Mutating a minibinder against a MarR-type protein

The target is an HTH marR-type domain-containing protein from Actinomycetes.

Target sequence: MPLTARSDFAVLAALEEYGALSQADLGRRLGLDRNDVSGIVTRLQTGGHLDRQADPGDRRRNLVTINQAGRRYLEQIQRNADKAQAELLSSLDEDERRQLHALLVKVLEGHKPEPA

Starting binder: SKYRLRAYIAARKLAAYIKNGGEGDPSAVEDARDVLKDIFMSVPPDDSEGIDEALRDAAFFLDILLEELQ

Computed backbone of the complex, before any changes:
Amino acid sequence: MPLTARSDFAVLAALEEYGALSQADLGRRLGLDRNDVSGIVTRLQTGGHLDRQADPGDRRRNLVTINQAGRRYLEQIQRNADKAQAELLSSLDEDERRQLHALLVKVLEGHKPEPA
Amino acid sequence: SKYRLRAYIAARKLAAYIKNGGEGDPSAVEDARDVLKDIFMSVPPDDSEGIDEALRDAAFFLDILLEELQ
Repeated sequence: MPLTARSDFAVLAALEEYGALSQADLGRRLGLDRNDVSGIVTRLQTGGHLDRQADPGDRRRNLVTINQAGRRYLEQIQRNADKAQAELLSSLDEDERRQLHALLVKVLEGHKPEPA
Repeated sequence: SKYRLRAYIAARKLAAYIKNGGEGDPSAVEDARDVLKDIFMSVPPDDSEGIDEALRDAAFFLDILLEELQ
């Protein structure tokens, strides 16, 4: 997944999940510094994927929201990621994928299971 | 899937913790483990489509983690 698609995904996904957020809120939630967030938001807004609005509760703050074009872009990023990851997993057949899942469940179930 | 944003955040946090020599916020390891547990424990063992989705979510986590470590 390209570097810009990763950061675009993170911002759009956060706005889809949490609604309107300030750039400070995005930075805190995503672990991104202020300059990074500002650059990503500007790129997404220029591309028509976000809207800005004043915070009704604090006019000194601006909120960003995902719009319908942004949701379509988020969906495309996720489809492209799914396709790439399915190609990565294609080296395993269905039985091997089931075995891998079972081994990971065994490791993650809590108590110290013996490795397979 | 519903785990991708959480996986993104956990993977970046874990990468930062590793790059910092295991100093900083120790919840980085726990958050990564917890998202992986939720991904895999939510899928019954006979659900082939769910298994494939869980493996893709884990692959997404690893993709973010490894890229951040470079």

All structures and effects described here are predictions from a model, and none has been checked by experiment.

1. What does Arg12→Val + Ser48→Asn + Asp63→Asn do to the starting binder? Prediction: it destabilizes the complex. Asn48 keeps the hydrogen bond to target Glu94 and adds one to Arg98. However, Val12 cannot replace arginine's bond to the backbone of target Gly31, and neutral Asn63 gives up the salt bridge to target Arg6. The losses may outweigh the gain, and the starting design remains the incumbent.

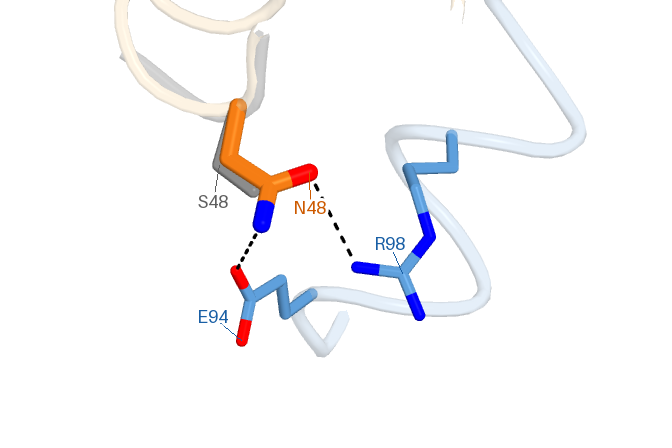
Ser48→Asn, with the old side chain in gray, the new one in orange, and target Glu94 and Arg98 in blue. Each close-up shows one of several predicted models, with close polar atoms joined by dashes; the text counts only contacts that most of the models share.

2. How does Leu5→Arg, in the binder's first helix, fare? Prediction: the complex is strongly destabilized. Leucine rests on target Ala13 and Ala14. Arginine keeps those contacts and adds a salt bridge to Glu17 and a hydrogen bond to Tyr18, so the contacts alone do not explain the result. Holding a charge against a nonpolar patch may cost more than the new bonds repay.

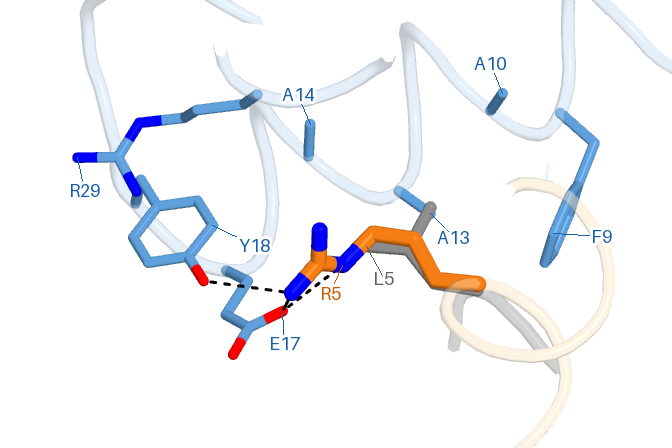
Leu5→Arg near target Ala13, Ala14, Glu17 and Tyr18.

3. What follows from Leu5→Met + Phe60→Leu + Ile64→Tyr? Prediction: a large loss of stability. The original side chains touch target Ala13 and Ala14, Met1 and Phe9, and Arg6, respectively. The model cannot place the mutant reliably, so neither its contacts nor the responsible mutation can be identified.

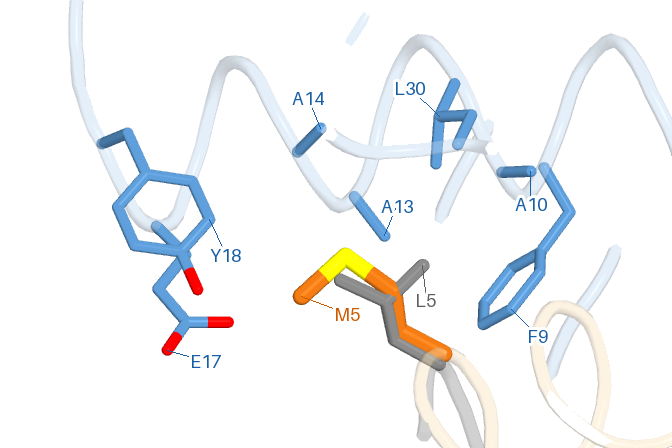
Leu5→Met with target Ala13, Ala14 and their neighbors.

4. What is the effect of Tyr8→Gln? Prediction: it destabilizes the complex. The tyrosine lies against target Arg6 and Ala10, whereas glutamine offers a hydrogen bond to the Arg6 backbone. Binder Arg12 also loses its bond to target Gly31. A broad ring seems to suit this surface better than a slim polar side chain.

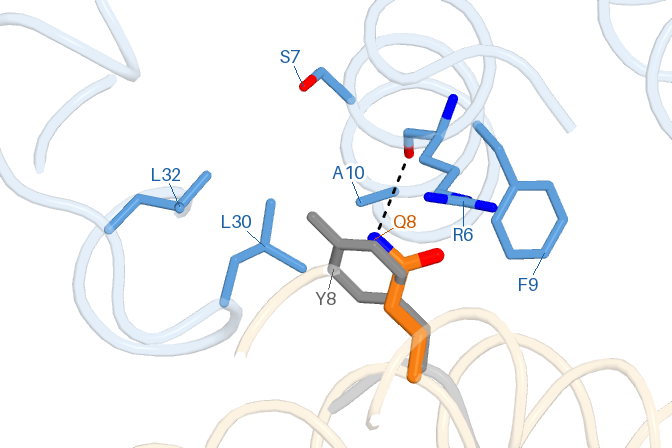
Tyr8→Gln beside target Arg6, Phe9 and Ala10.

5. How does Leu5→Ala + Phe60→Leu + Asp63→Glu compare with the incumbent? Prediction: the complex is much less stable. No dependable binding arrangement emerges. Shrinking the side chains that cover target Ala13, Ala14, Met1 and Phe9 could remove needed packing, but lengthening the acidic partner of target Arg6 may also matter.

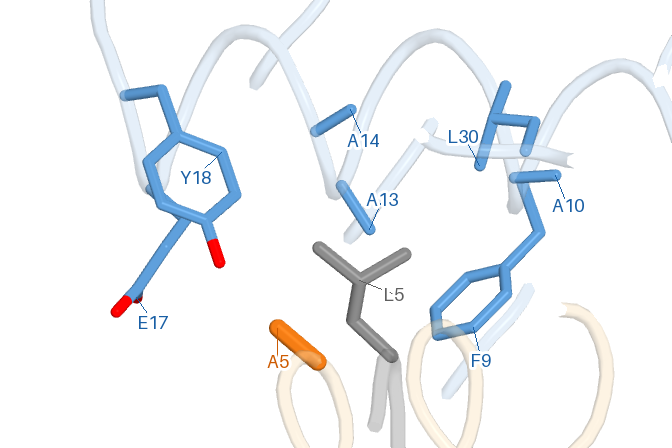
Leu5→Ala near target Phe9, Ala13 and Ala14.

6. What happens with Phe40→Leu, in the second helix? Prediction: it stabilizes the complex. Leucine keeps the backbone hydrogen bond to target His101 and the packing on Leu104 and Leu108. It stops packing against His101, which binder Leu55 now touches. Binder Met41 and Arg56 lose contact with target Leu108 and Asp82, respectively. The smaller side chain may let the helices settle together more comfortably. This design becomes the incumbent.

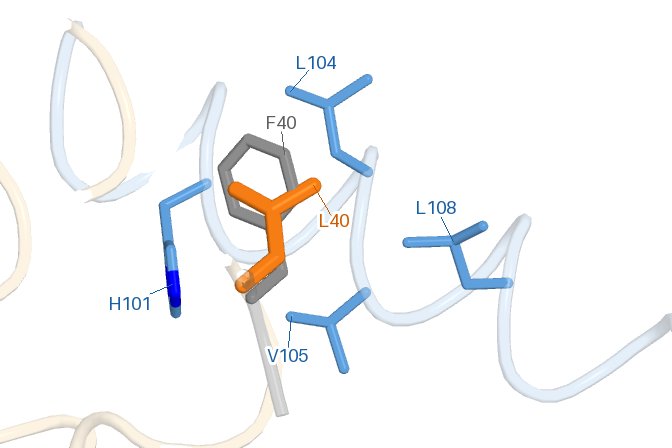
Phe40→Leu among target His101, Leu104, Val105 and Leu108.

7. What does Arg56→Tyr do in the third helix? Prediction: stability is essentially unchanged. Both residues lie against target Gln85 and Ala86, and tyrosine also reaches Leu89. The added contact brings no evident benefit, and Arg56 stays.

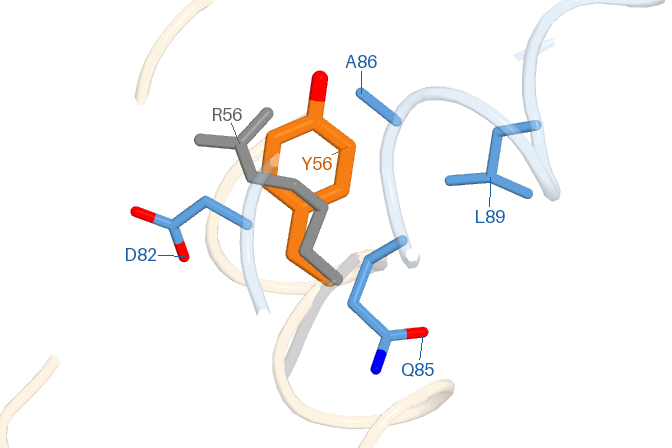
Arg56→Tyr near target Gln85, Ala86 and Leu89.

8. How does the complex respond to Ile64→Met? Prediction: it is about as stable as before. Methionine retains the contact with target Arg6 and extends to Met1. Either hydrophobic side chain appears adequate, and the incumbent stands.

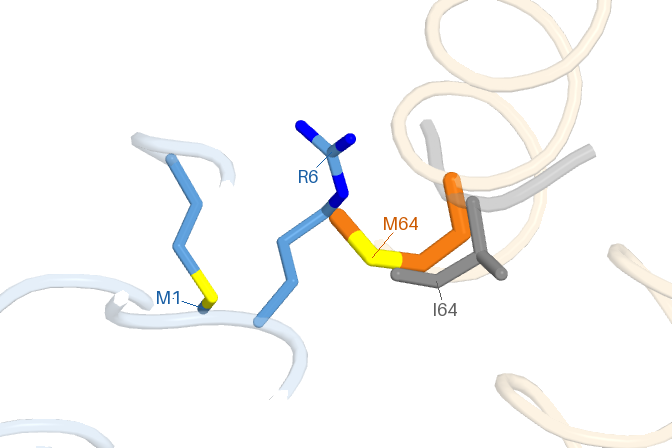
Ile64→Met beside target Met1 and Arg6.

9. What comes of Met41→Leu? Prediction: no appreciable change in stability. Leucine adds target Leu108 to the existing contacts with Val105 and Glu109, while binder Arg4 loses its hydrogen bond to target Gln85. These changes may offset each other. Met41 is retained.

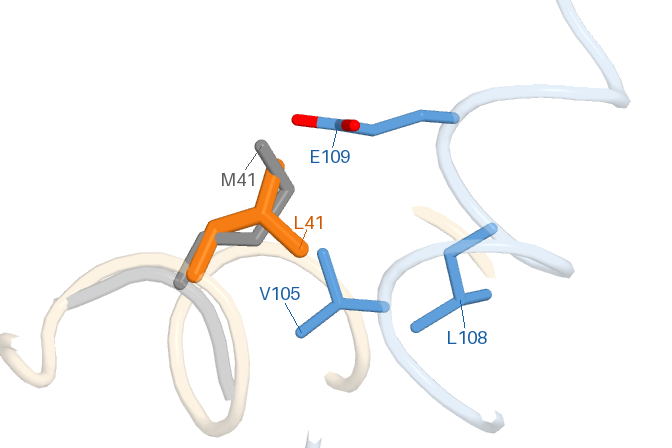
Met41→Leu against target Val105, Leu108 and Glu109.

10. What does Leu40→Phe + Arg56→Glu + Asp63→Asn do? Prediction: it greatly destabilizes the complex. Phe40 reverses step 6, and binder Leu55 loses its contact with target His101. Glu56 puts a negative charge near target Asp82, and Asn63 forfeits the salt bridge to target Arg6. Each could contribute.

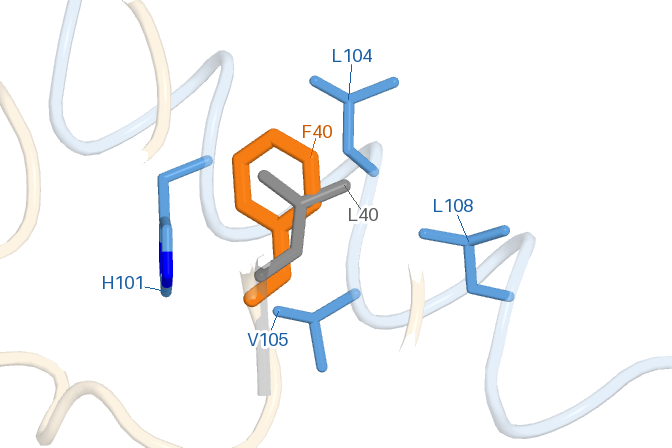
Leu40→Phe with target His101, Leu104 and Leu108.

11. How does Arg4→His + Asp52→Trp + Ile64→Met fare? Prediction: the complex is stabilized. His4 stays on target Phe9 but gives up arginine's bonds to Asp82 and Gln85. Trp52 trades a salt bridge with target Arg97 for packing across Ala86, Leu89 and Arg97, while Met64 still touches Arg6. Elsewhere, binder Ser48 packs against target Glu94, Phe60 reaches target Ala81, and Asp63 hydrogen-bonds to target Gln85. Burying nonpolar surface under tryptophan is a plausible benefit, but that mutation is never tested alone. All three pass into the new incumbent.

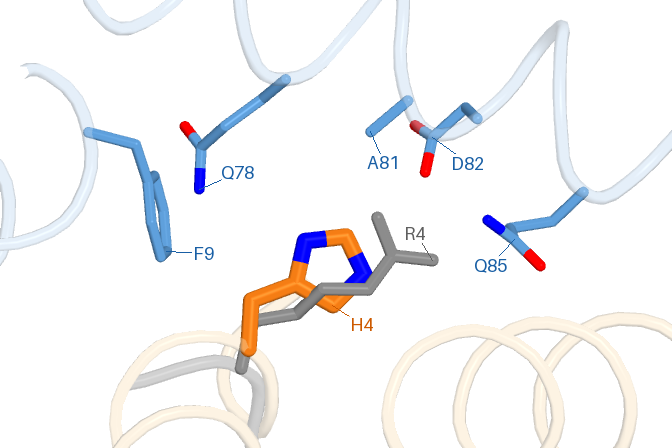
Arg4→His near target Phe9, Asp82 and Gln85.

12. What is the result of Leu5→Lys + Leu40→Phe + Glu68→Gln? Prediction: stability drops sharply. The mutant's placement is too uncertain to read contacts from. It introduces a charge where leucine covered target Ala13 and Ala14, restores the less favored Phe40, and neutralizes Glu68, which in the incumbent forms a salt bridge with target Arg6.

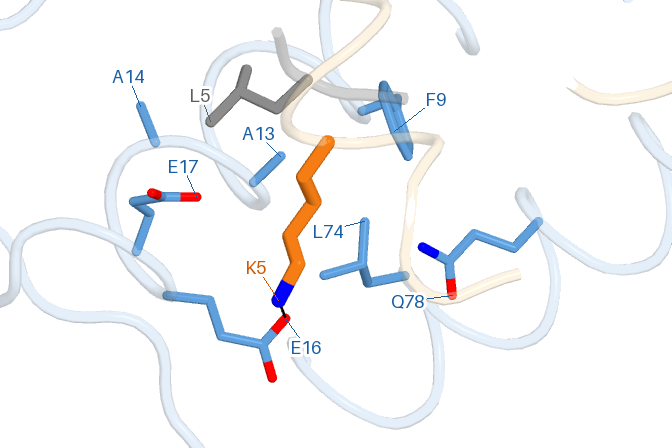
Leu5→Lys near target Ala13, Ala14 and Glu17.

13. What about Lys37→Pro + Leu40→Ser + Glu68→Lys? Prediction: the complex is severely destabilized. The model finds no trustworthy arrangement, so any cause is conjecture. Proline may distort the second helix where Lys37 met target Leu108, serine offers little to target Leu104 and Leu108, and Lys68 could repel target Arg6.

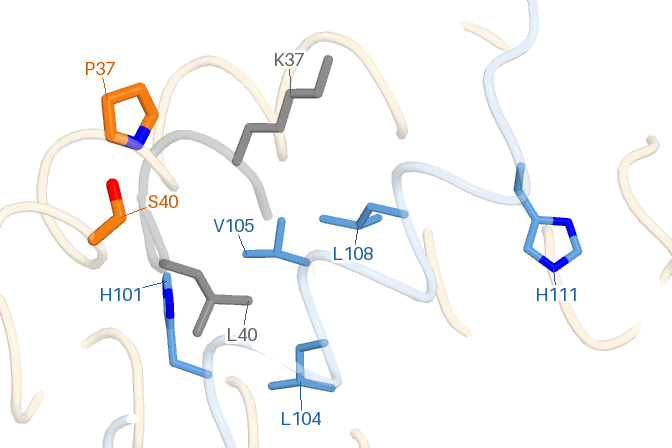
Leu40→Ser and Lys37→Pro near target Leu104 and Leu108.

14. What does Ile9→Arg + Arg12→Ile + Arg33→Lys change? Prediction: it destabilizes the complex. Arg9 stays on target Leu30 and gains a hydrogen bond to Tyr18. Ile12 only grazes target Leu30, losing arginine's bonds to the Leu30 and Gly31 backbone and its packing on Leu32. Lys33 lets go of target His111 and merely brushes Leu108. The lost bonds probably outweigh the new one.

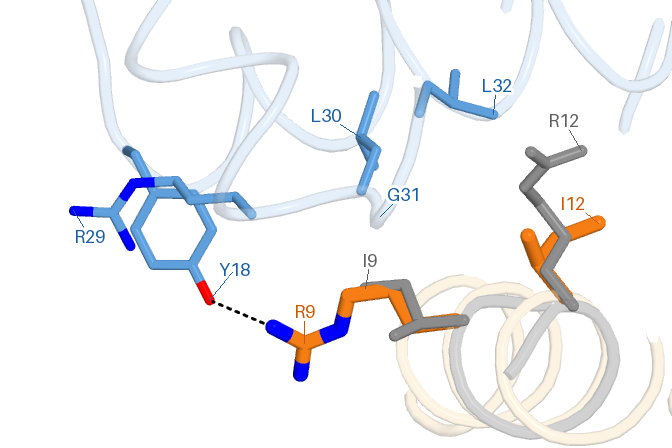
Ile9→Arg and Arg12→Ile near target Tyr18, Leu30 and Gly31.

15. Where does Ser1→Pro + Leu5→Met + Glu67→Lys lead? Prediction: to a far less stable complex. Pro1 sits more closely on target Gln78, and Met5 adds target Leu30 to the alanine contacts. Lys67 still touches target Arg6 but loses the salt bridge to it and the hydrogen bond to the Met1 backbone. Binder Asp63 also releases target Gln85. Repulsion from Arg6 is a possible cause, as is replacing Leu5.

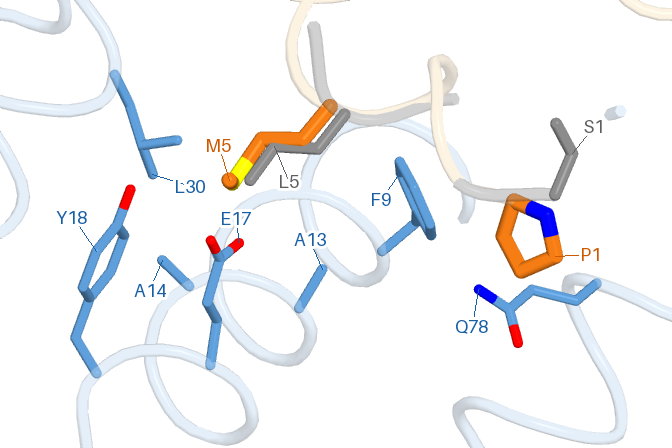
Leu5→Met and Ser1→Pro with target Ala13, Ala14, Leu30 and Gln78.

16. What is the effect of Arg33→Leu + Asp63→Ser + Glu67→Ala? Prediction: the complex gains stability. Leu33 packs against target His111 without the former hydrogen bond, and Ser63 preserves the bond to target Gln85. Ala67 touches target Arg6 but gives up glutamate's polar bonds. Meanwhile, binder Tyr8 packs against target Arg6, and Arg56 forms a salt bridge with target Asp82. No single mutation can be credited, but Glu67's salt bridge is evidently dispensable here. This design takes over as the incumbent.

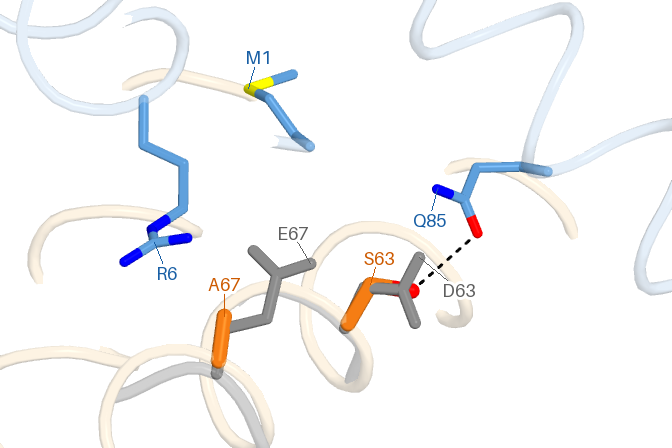
Glu67→Ala and Asp63→Ser near target Met1, Arg6 and Gln85.

17. How does Arg12→Phe fare? Prediction: it strongly destabilizes the complex. The ring touches target Ser7, Ala10, Leu30 and Leu32 but cannot hydrogen-bond to the Leu30 and Gly31 backbone. The first helix seems to shift: binder His4, Leu5 and Ile9 lose target Phe9, Ala14 and Leu30, respectively, while new contacts form with target Glu16 and Glu17. Together with steps 1 and 14, this suggests that Arg12 anchors the helix. It is kept.

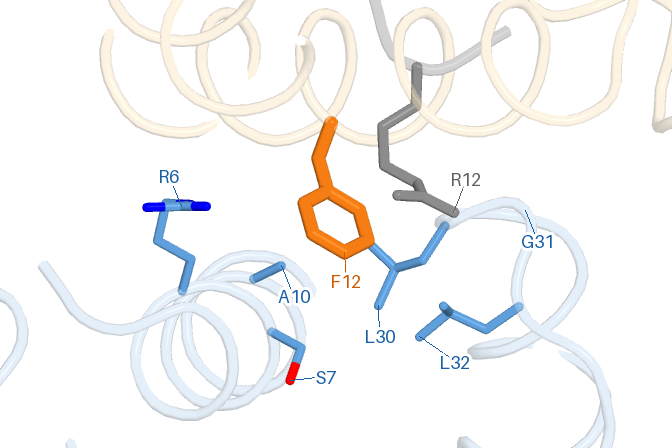
Arg12→Phe near target Ala10, Leu30, Gly31 and Leu32.

The best design comes from step 16 and carries Arg4→His + Arg33→Leu + Phe40→Leu + Asp52→Trp + Asp63→Ser + Ile64→Met + Glu67→Ala. Its interface is modelled with confidence, and its complex is predicted to be far more stable than the starting one.

Final binder: SKYHLRAYIAARKLAAYIKNGGEGDPSAVEDALDVLKDILMSVPPDDSEGIWEALRDAAFFLSMLLAELQ

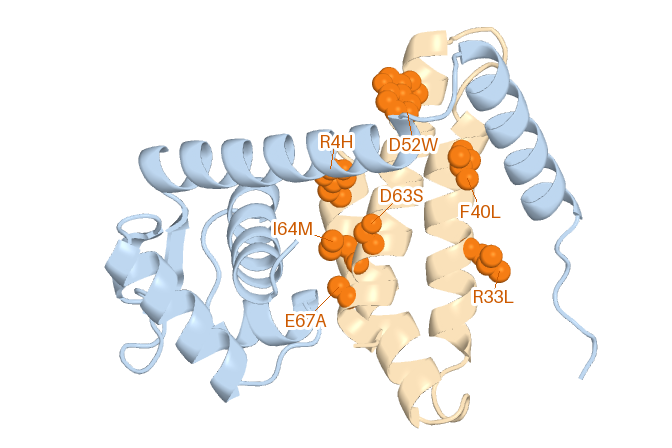
The final complex, with the target in pale blue, the binder in pale orange, and side chains that differ from the start as orange spheres.

What does this target want from a binder? In the first helix, the predictions favor Leu5 on target Ala13 and Ala14, an aromatic Tyr8 over target Arg6, Phe9 and Ala10, and Arg12 donating hydrogen bonds to the target backbone at Leu30 and Gly31. In the second, they favor leucine over phenylalanine at position 40, against target Leu104 and Leu108, with methionine or leucine at 41.

In the third helix, the favored design lays Trp52 across target Ala86, Leu89 and Arg97, keeps Phe60 on target Phe9, and uses small Ser63 and Ala67, although these residues are varied only in combinations. Position 56 tolerates arginine or tyrosine, and position 64 isoleucine or methionine.

The predictions argue against replacing Leu5 or Arg12. More tentatively, they disfavor proline in the second helix, an acid near target Asp82, and lysine near target Arg6.